Researcher: An aspartate in a loop of our target, a DUF4176 domain-containing protein, is tied to a stretch of the starting minibinder by backbone hydrogen bonds.

The target is: MSDTKLLPLGSVIVLKGSTKKMLIIARVIAAPVKGDLYRFDYGACLYPEGMVGDSLIYFNDEDIFKVVQEGYSDDDNELMLDHIASVVSTTDIPKGNVAELNEANELGG

The 77-residue starting binder is: GKRAIIIIEVFRGEKKVTATIMIWEAPKDSDEPEHLLATLHLIYPRRERRRGIRDGKRYARMFAKKEGPDTEIRLID

A model of the two together, with the target as the first chain:
């Protein structure tokens, strides 16, 4: 996969296999899948519902079917993206699979 | 000059525990962070809270090594 610039916070997208809109509210999340940590590009809640409880849906750039609207971006976002790249390279946390994360969430509740 | 302050903040939700590692920039002679440089969110099932704290500290130490000897680590649990 080529290096793709992460979408800004506040972006509204639709995931592959869904018709529901998601609002991106977090970027670079690590969670255990069968005990080992894996990294996901985004965390999102439903649009327009927003955050309900502590439920956050995790996914990667390749899981996105459609970008409905890109979020606000300025120099602060660009600087954060540079720091995110540094965090990713420093931590050596492998990229995860959304289906396996969903299984792990059922176990970790 | 500048230095890093790394803050590990642990949040307990309904089903999850999040250890968020924040890398802040601060003046060298100050205890007050000024600019957020980066974040890493570690999200675990609620029953794995101790792992969240342990892993949070491990990654914070890894970042502190990269940022330099003046780097401070704080835990907010």
């Amino acid at each position: 996969m080529s290096d793709t610039k992460l979408l800004p916070l506040g972006s509204v997208i639709v995931l592959k296999g869904s018709t529901k809109k998601m609002l991106i509210i977090a970027r670079v999340i690590a969670a255990p899948v069968k005990g080992d940590l894996y990294r996901f590009d985004y965390g999102a809640c439903l649009y327009p519902e927003g955050m309900v409880g502590d439920s956050l849906i995790y996914f990667n750039d390749e899981d996105i079917f459609k970008v409905v609207q890109e979020g606000y971006s300025d120099d602060d976002n660009e600087l954060m993206l540079d720091h995110i790249a540094s965090v990713v390279s420093t931590t050596d946390i492998p990229k995860g699979n959304v289906a396996e994360l969903n299984e792990a969430n059922e176990l970790g509740g | 000059g500048k230095r890093a302050i790394i803050i590990i903040e642990v949040f307990r939700g309904e089903k999850k525990v999040t250890a968020t590692i924040m890398i802040w920039e601060a003046p060298k002679d100050s205890d007050e962070p000024e600019h957020l440089l980066a974040t890493l969110h570690l999200i675990y099932p609620r029953r794995e809270r101790r792992r969240g704290i342990r892993d949070g500290k491990r990654y914070a130490r890894m970042f502190a090594k990269k940022e330099g000897p003046d780097t401070e680590i704080r835990l907010i649990d």

What else forms the site?

Modeller: That aspartate is D54. The binder's third strand also pairs with the target's strand at A30, while its helix lies against target L37, V87, T90 and T91. All structures and binding outcomes here come from computation, and none from measurement.

Researcher: The first candidate is R47M/F63V. Binder R47, in a loop, has no lasting target contact, while F63, in the helix, rests against target V87, T90 and T91. How does it fare?

Modeller: It scores far below the start, which remains the baseline, and has no reliable placement on the target. Valine may be too small to fill the ring's space, though R47M could contribute.

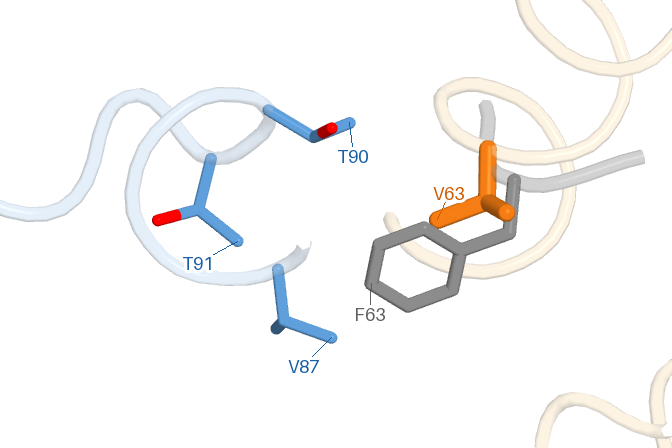
F63V beside target V87, T90 and T91, with the old side chain gray, the new one orange and target residues blue. Throughout, dashed lines are the polar contacts of just the one model drawn; the text goes by what most predictions agree on, which may be fewer bonds.

Researcher: What about K15Q/L36F/L40V/F63L? K15 has a backbone hydrogen bond to target D54. On the third strand, L36 grazes target M80 and L40 meets V87, which binder F63 also covers.

Modeller: The modelled interface deteriorates sharply, leaving the binder's position uncertain. Shrinking both side chains around target V87 plausibly loosens the packing, but no replacement is isolated.

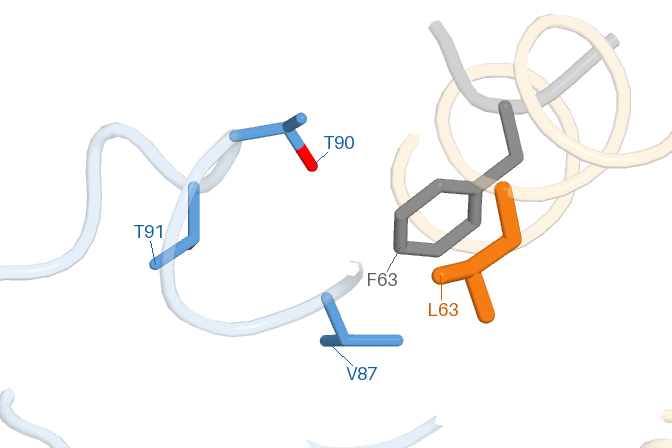
F63L with target V87, T90 and T91.

Researcher: And E14Q/L40M/Y59V/M62Q? Loop residue E14 has a backbone bond to target D54, and L40 touches V87. In the helix, Y59 lies against target L37, T91 and I93, and M62 against T90.

Modeller: This scores above the start and becomes the baseline. M40 reaches target V28 as well as V87, binder H41 gains a backbone bond with V28, and Q62 hydrogen-bonds to target D92. Q14 keeps its bond. Longer strand pairing and the new polar contact may outweigh the losses: V59 only grazes target I93, and F63 leaves T91.

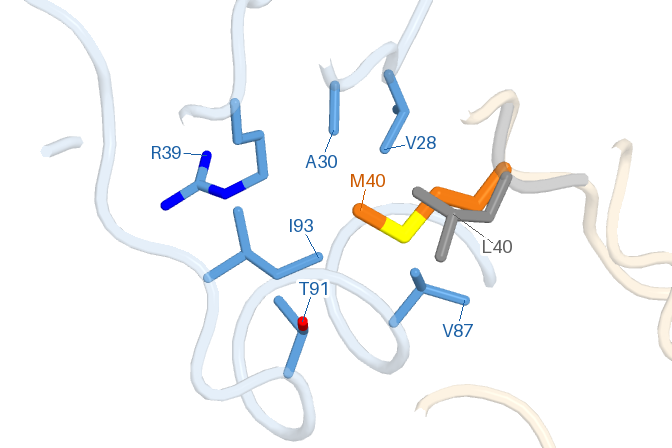
L40M among target V28, A30, V87 and I93.

Researcher: A19L/H35K changes the second and third strands, where neither old residue steadily touches the target. What happens?

Modeller: The modelled interface improves, and both replacements join the baseline. K35 just brushes target L79 and L19 makes no lasting contact, so the contacts do not explain the gain.

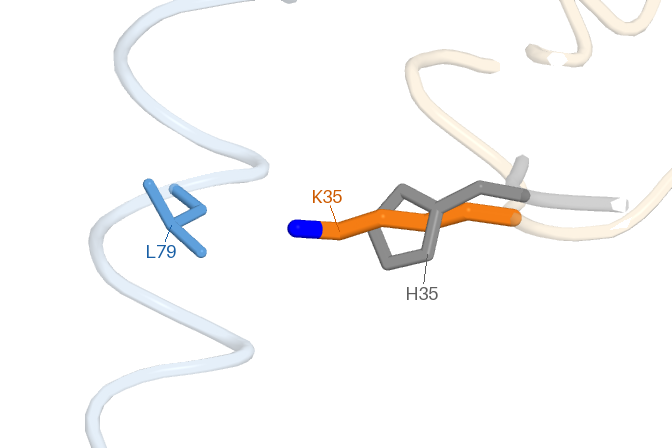
H35K near target L79.

Researcher: K35W/R51N replaces that lysine near target L79, along with the helix arginine that hydrogen-bonds to the backbone of target G35. Where does it land?

Modeller: It scores below the baseline. W35 only skims target D76, and N51 loses contact, probably because asparagine lacks arginine's reach.

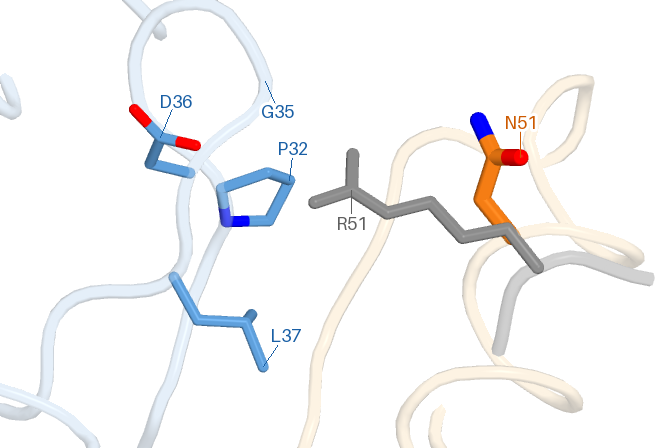
R51N with target P32, G35, D36 and L37.

Researcher: Take M40Q/Y44F/Q62Y/F63D. M40 contacts target V28 and V87, and Y44, on the same strand, covers P32 and L37. Q62 bonds to target D92, and F63 meets V87 and T90.

Modeller: The candidate scores far below the baseline, with no dependable binding arrangement. An amide and a carboxylate are likely costly to bury against valines, although the other replacements may share the blame.

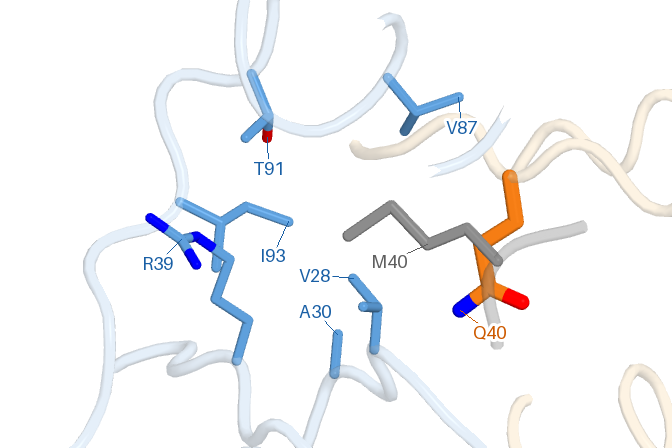
M40Q amid target V28, A30, V87 and I93.

Researcher: How about Q14R/I43Y? Q14 has the backbone bond to target D54. I43, on the third strand, sits against target I29 and Y58 and pairs its backbone with A30.

Modeller: The modelled interface deteriorates. Those contacts all persist, and Y43 adds packing with target S55 and L56 and hydrogen bonds to the D54 and L56 backbones. The contacts offer no explanation, and show that touching more of the target need not help.

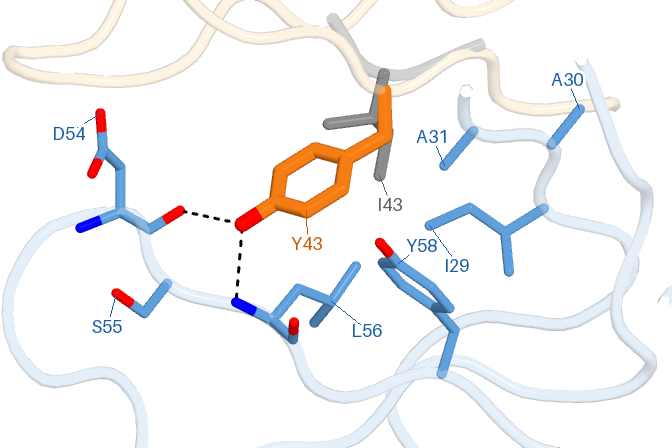
I43Y with target I29, D54, S55, L56 and Y58.

Researcher: In Q14K/K16N/A38T/D55M, Q14 and K16 both have backbone bonds to target D54, which K16 also leans on. Strand residue A38 meets target H83, and helix residue D55 grazes L37. The result?

Modeller: It scores far below the baseline and cannot be placed with confidence. Branched threonine might crowd target H83, but any of these replacements could be responsible.

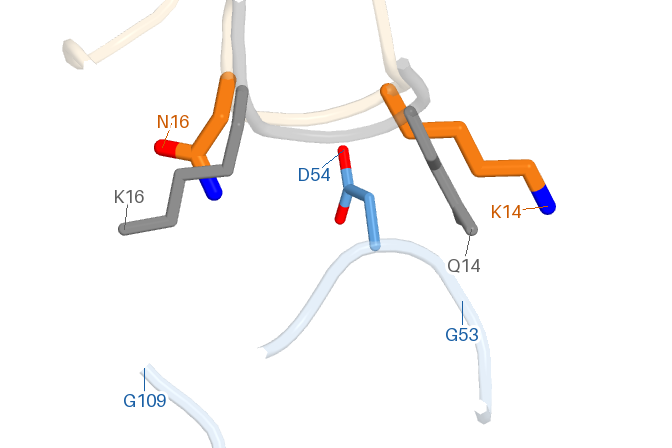
K16N and Q14K near target G53 and D54, with the candidate laid onto the earlier design's pose.

Researcher: Q62R/K66I alters only the helix. Q62 bonds to target D92, while K66 hydrogen-bonds to target S86, S89 and T90 and rests on T90. How does it compare?

Modeller: It scores about level, so the baseline stands. R62 lies against target D92 and bonds to the T90 backbone, and I66 covers V87 and T90. Binder I23 and E67 gain contacts with target V87 and H83 respectively, while F63 loses T90. The gains and losses seem to cancel.

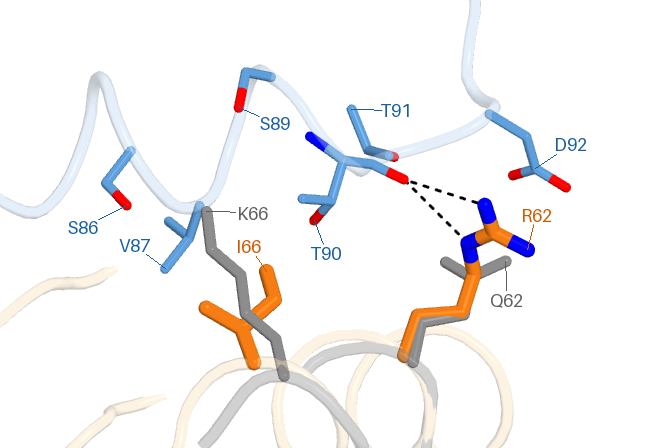
K66I and Q62R with target S86, V87, S89, T90 and D92.

Researcher: Consider T39Y/M40F/R58Y/K66N. Strand residue T39 lightly touches target R27, V28 and M80, and M40 meets V28 and V87. In the helix, R58 forms a salt bridge with target D92, and K66 bonds to S86, S89 and T90.

Modeller: That scores below the baseline. Y39 bonds to target R27 and contacts M80 and I84; F40 reaches V28, A30, V88 and I93; N66 bonds to S86 and meets V87 and T90. However, target D92 loses both the salt bridge and its bond from binder Q62, which may cost more than the aromatic packing returns.

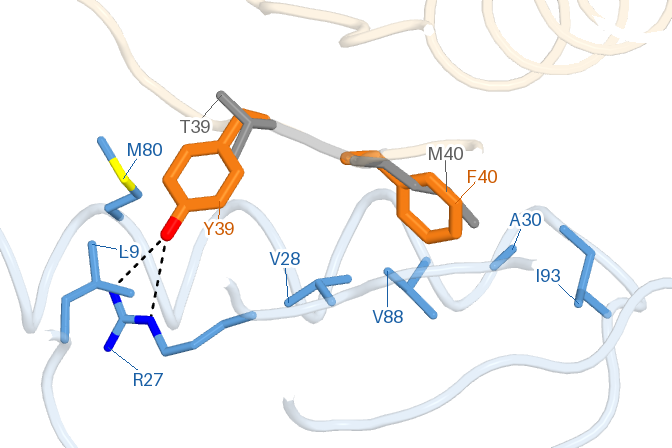
M40F and T39Y among target R27, V28, A30, M80, V88 and I93.

Researcher: What of K16N/R51I/Q62H/K66H? The old residues engage, in order, target D54, the G35 backbone, D92, and the helical patch of S86, S89 and T90.

Modeller: The modelled interface deteriorates. N16 keeps only its backbone bond, I51 loses contact, H62 bonds to the target's T90 backbone instead, and H66 merely rests on T90. The scattered losses probably add up.

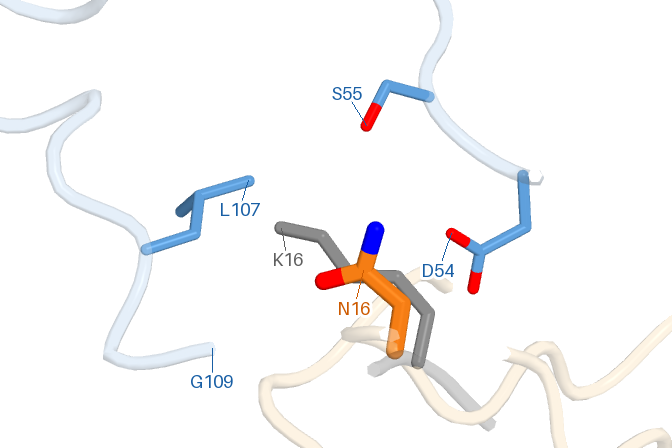
K16N beside target D54 and S55.

Researcher: And H41N/R51M? H41 pairs its backbone with target V28 and A30 and lies against I29, while R51 reaches the backbone of target G35.

Modeller: This candidate scores far below the baseline. N41 retains only the A30 bond, and M51 has no lasting contact. Histidine's packing may steady the strand pairing, and methionine's side chain cannot donate arginine's hydrogen bond, but the effects are not separated.

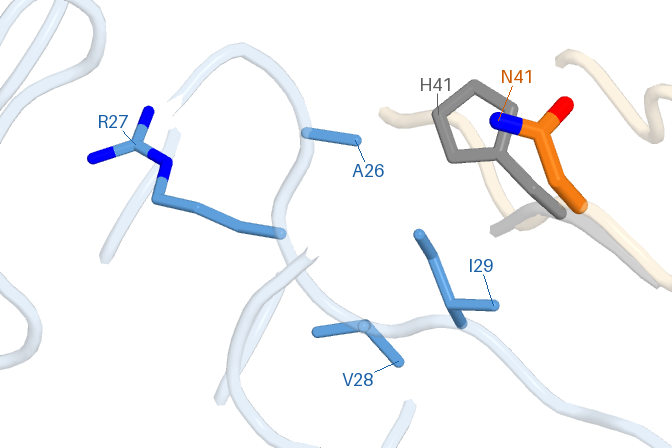
H41N alongside target A26, R27, V28 and I29.

Researcher: R49K/K66A changes a helix arginine with no steady target contact, and the lysine bonded to target S86, S89 and T90. What follows?

Modeller: The modelled interface improves greatly, making this the baseline. K49 stays out of contact, and A66 only brushes target V87 and T90. Elsewhere binder I23 gains packing with target V87, A38 with I84, and Q62 with T91, though F63 leaves T90. A small residue may let the target helix settle closer, but R49K could share the credit.

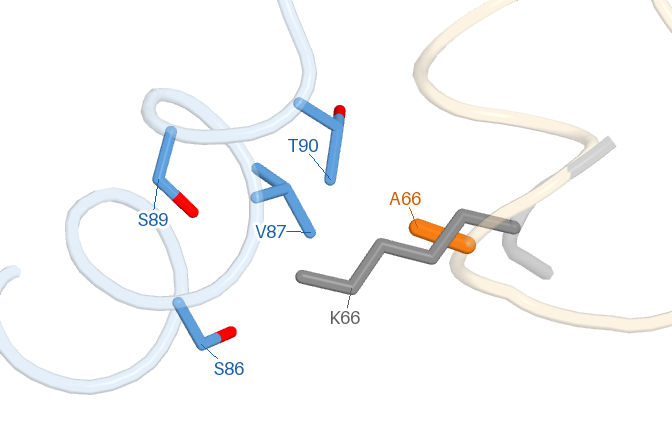
K66A facing target S86, V87, S89 and T90.

Researcher: How does L42K/D55L do? Strand residue L42 skims target A30, and D55 now rests against target L37.

Modeller: It scores far below the baseline, and no trustworthy complex emerges. Lysine may bury a charge beside the paired strands, and losing the aspartate could matter too.

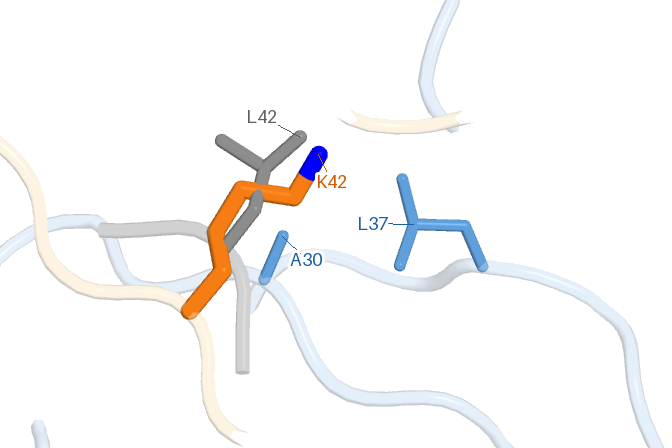
L42K near target A30 and L37.

Researcher: Then there is L19A/K35L/K49R/Q62M. L19 and K49 lack steady contacts, and K35 grazes target L79. Q62 touches target T91 and bonds to both the side chain and backbone of D92.

Modeller: The modelled interface deteriorates. M62 touches T91 and D92 without hydrogen bonding, the other new residues make no lasting contact, and binder A38 loses target I84. An amide probably suits D92 better, though the candidate also reverses earlier replacements at 19 and 49.

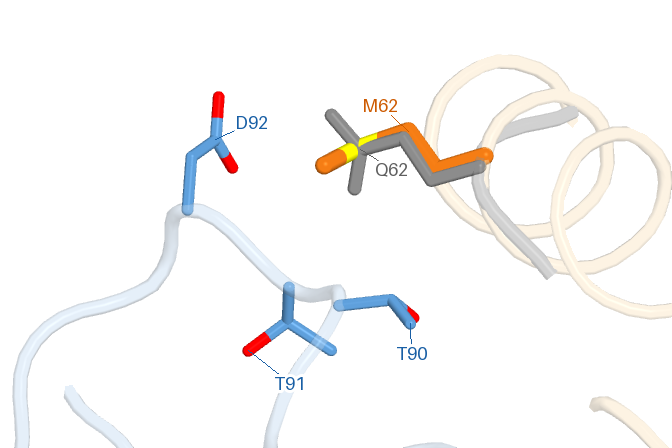
Q62M with target T90, T91 and D92.

Researcher: What about K16N/I43L/E48L/D55K? K16 engages target D54, and I43 meets I29, A30 and Y58. Loop residue E48 brushes target P32, and D55 lies on L37.

Modeller: It scores far below the baseline, with the binder's placement unresolved. Leucine may fit the strand less well than isoleucine. Every candidate replacing binder D55 also drops steeply, though always alongside other changes.

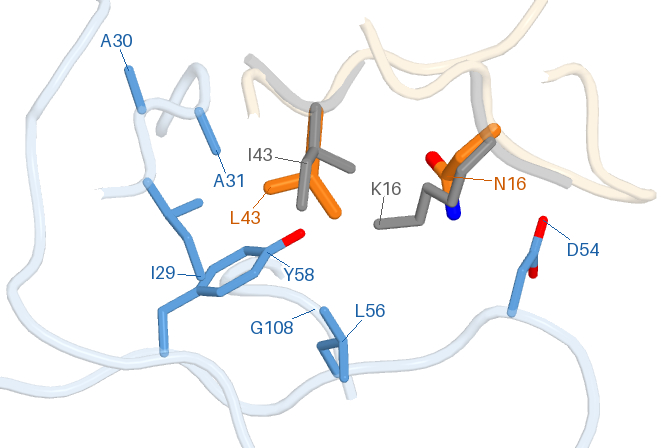
I43L and K16N near target I29, A30, D54 and Y58, with the candidate laid onto the earlier design's pose.

Researcher: M40Q/L42V changes the third strand, where M40 contacts target V28 and L42 grazes A30. How does it score?

Modeller: Far below the baseline, without a credible docking position. Both candidates containing M40Q behave this way, suggesting that this hydrophobic spot disfavors an amide, although neither isolates it.

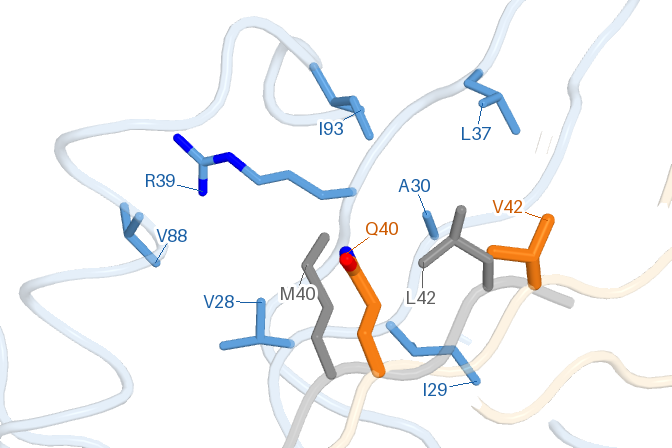
M40Q and L42V among target V28, A30, L37, V88 and I93.

Researcher: And Y44W/Q62Y? Y44 covers target P32 and L37, while Q62 touches target T91 and bonds to D92.

Modeller: The modelled interface deteriorates severely, and the binder has no well-defined position. Either larger ring might crowd its site. The earlier candidate with Q62Y fares similarly, but it changes position 44 too.

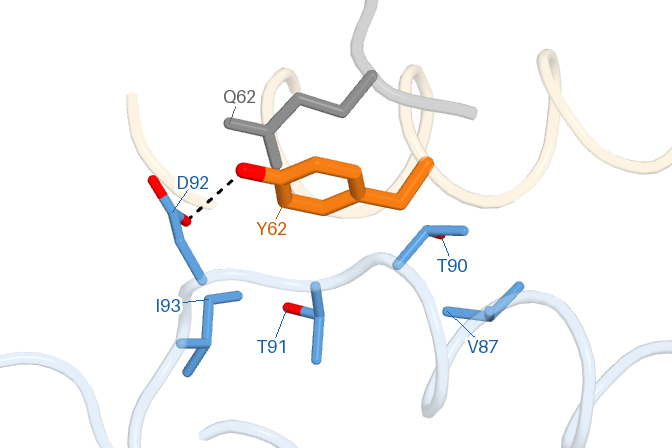
Q62Y beside target T90, T91, D92 and I93.

Researcher: Which design comes out best overall?

Modeller: The baseline carrying E14Q/A19L/H35K/L40M/R49K/Y59V/M62Q/K66A. It scores far above the start, and its interface is predicted with confidence.

Its sequence is: GKRAIIIIEVFRGQKKVTLTIMIWEAPKDSDEPEKLLATMHLIYPRREKRRGIRDGKRVARQFAKAEGPDTEIRLID

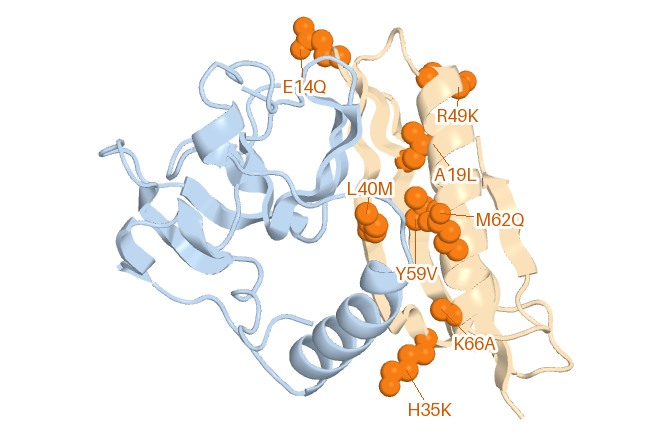
The whole final complex, with the target pale blue, the binder pale orange and side chains that differ from the start as orange spheres.

Researcher: So what does this target want from a binder?

Modeller: The predictions favor a strand paired with target V28 and A30, carrying flexible, hydrophobic methionine at 40, histidine at 41, isoleucine at 43 against target I29 and Y58, and tyrosine at 44 over P32 and L37. Binder positions 14 to 16 hold target D54 through backbone bonds.

Along the target helix, they favor nonpolar packing from binder I23, L36, L37, A38 and F63, with a small residue at 66. Around that core they favor long polar side chains: R51 for the backbone of target G35, R58 and Q62 for target D92, and E67 for target H83.

They disfavor candidates that put glutamine at 40 or lysine at 42, shrink F63, replace R51 or D55, or place tyrosine at 43 or 62. Since the replacements come in groups, each of these preferences is an inference, and added contacts alone do not guarantee better predicted binding.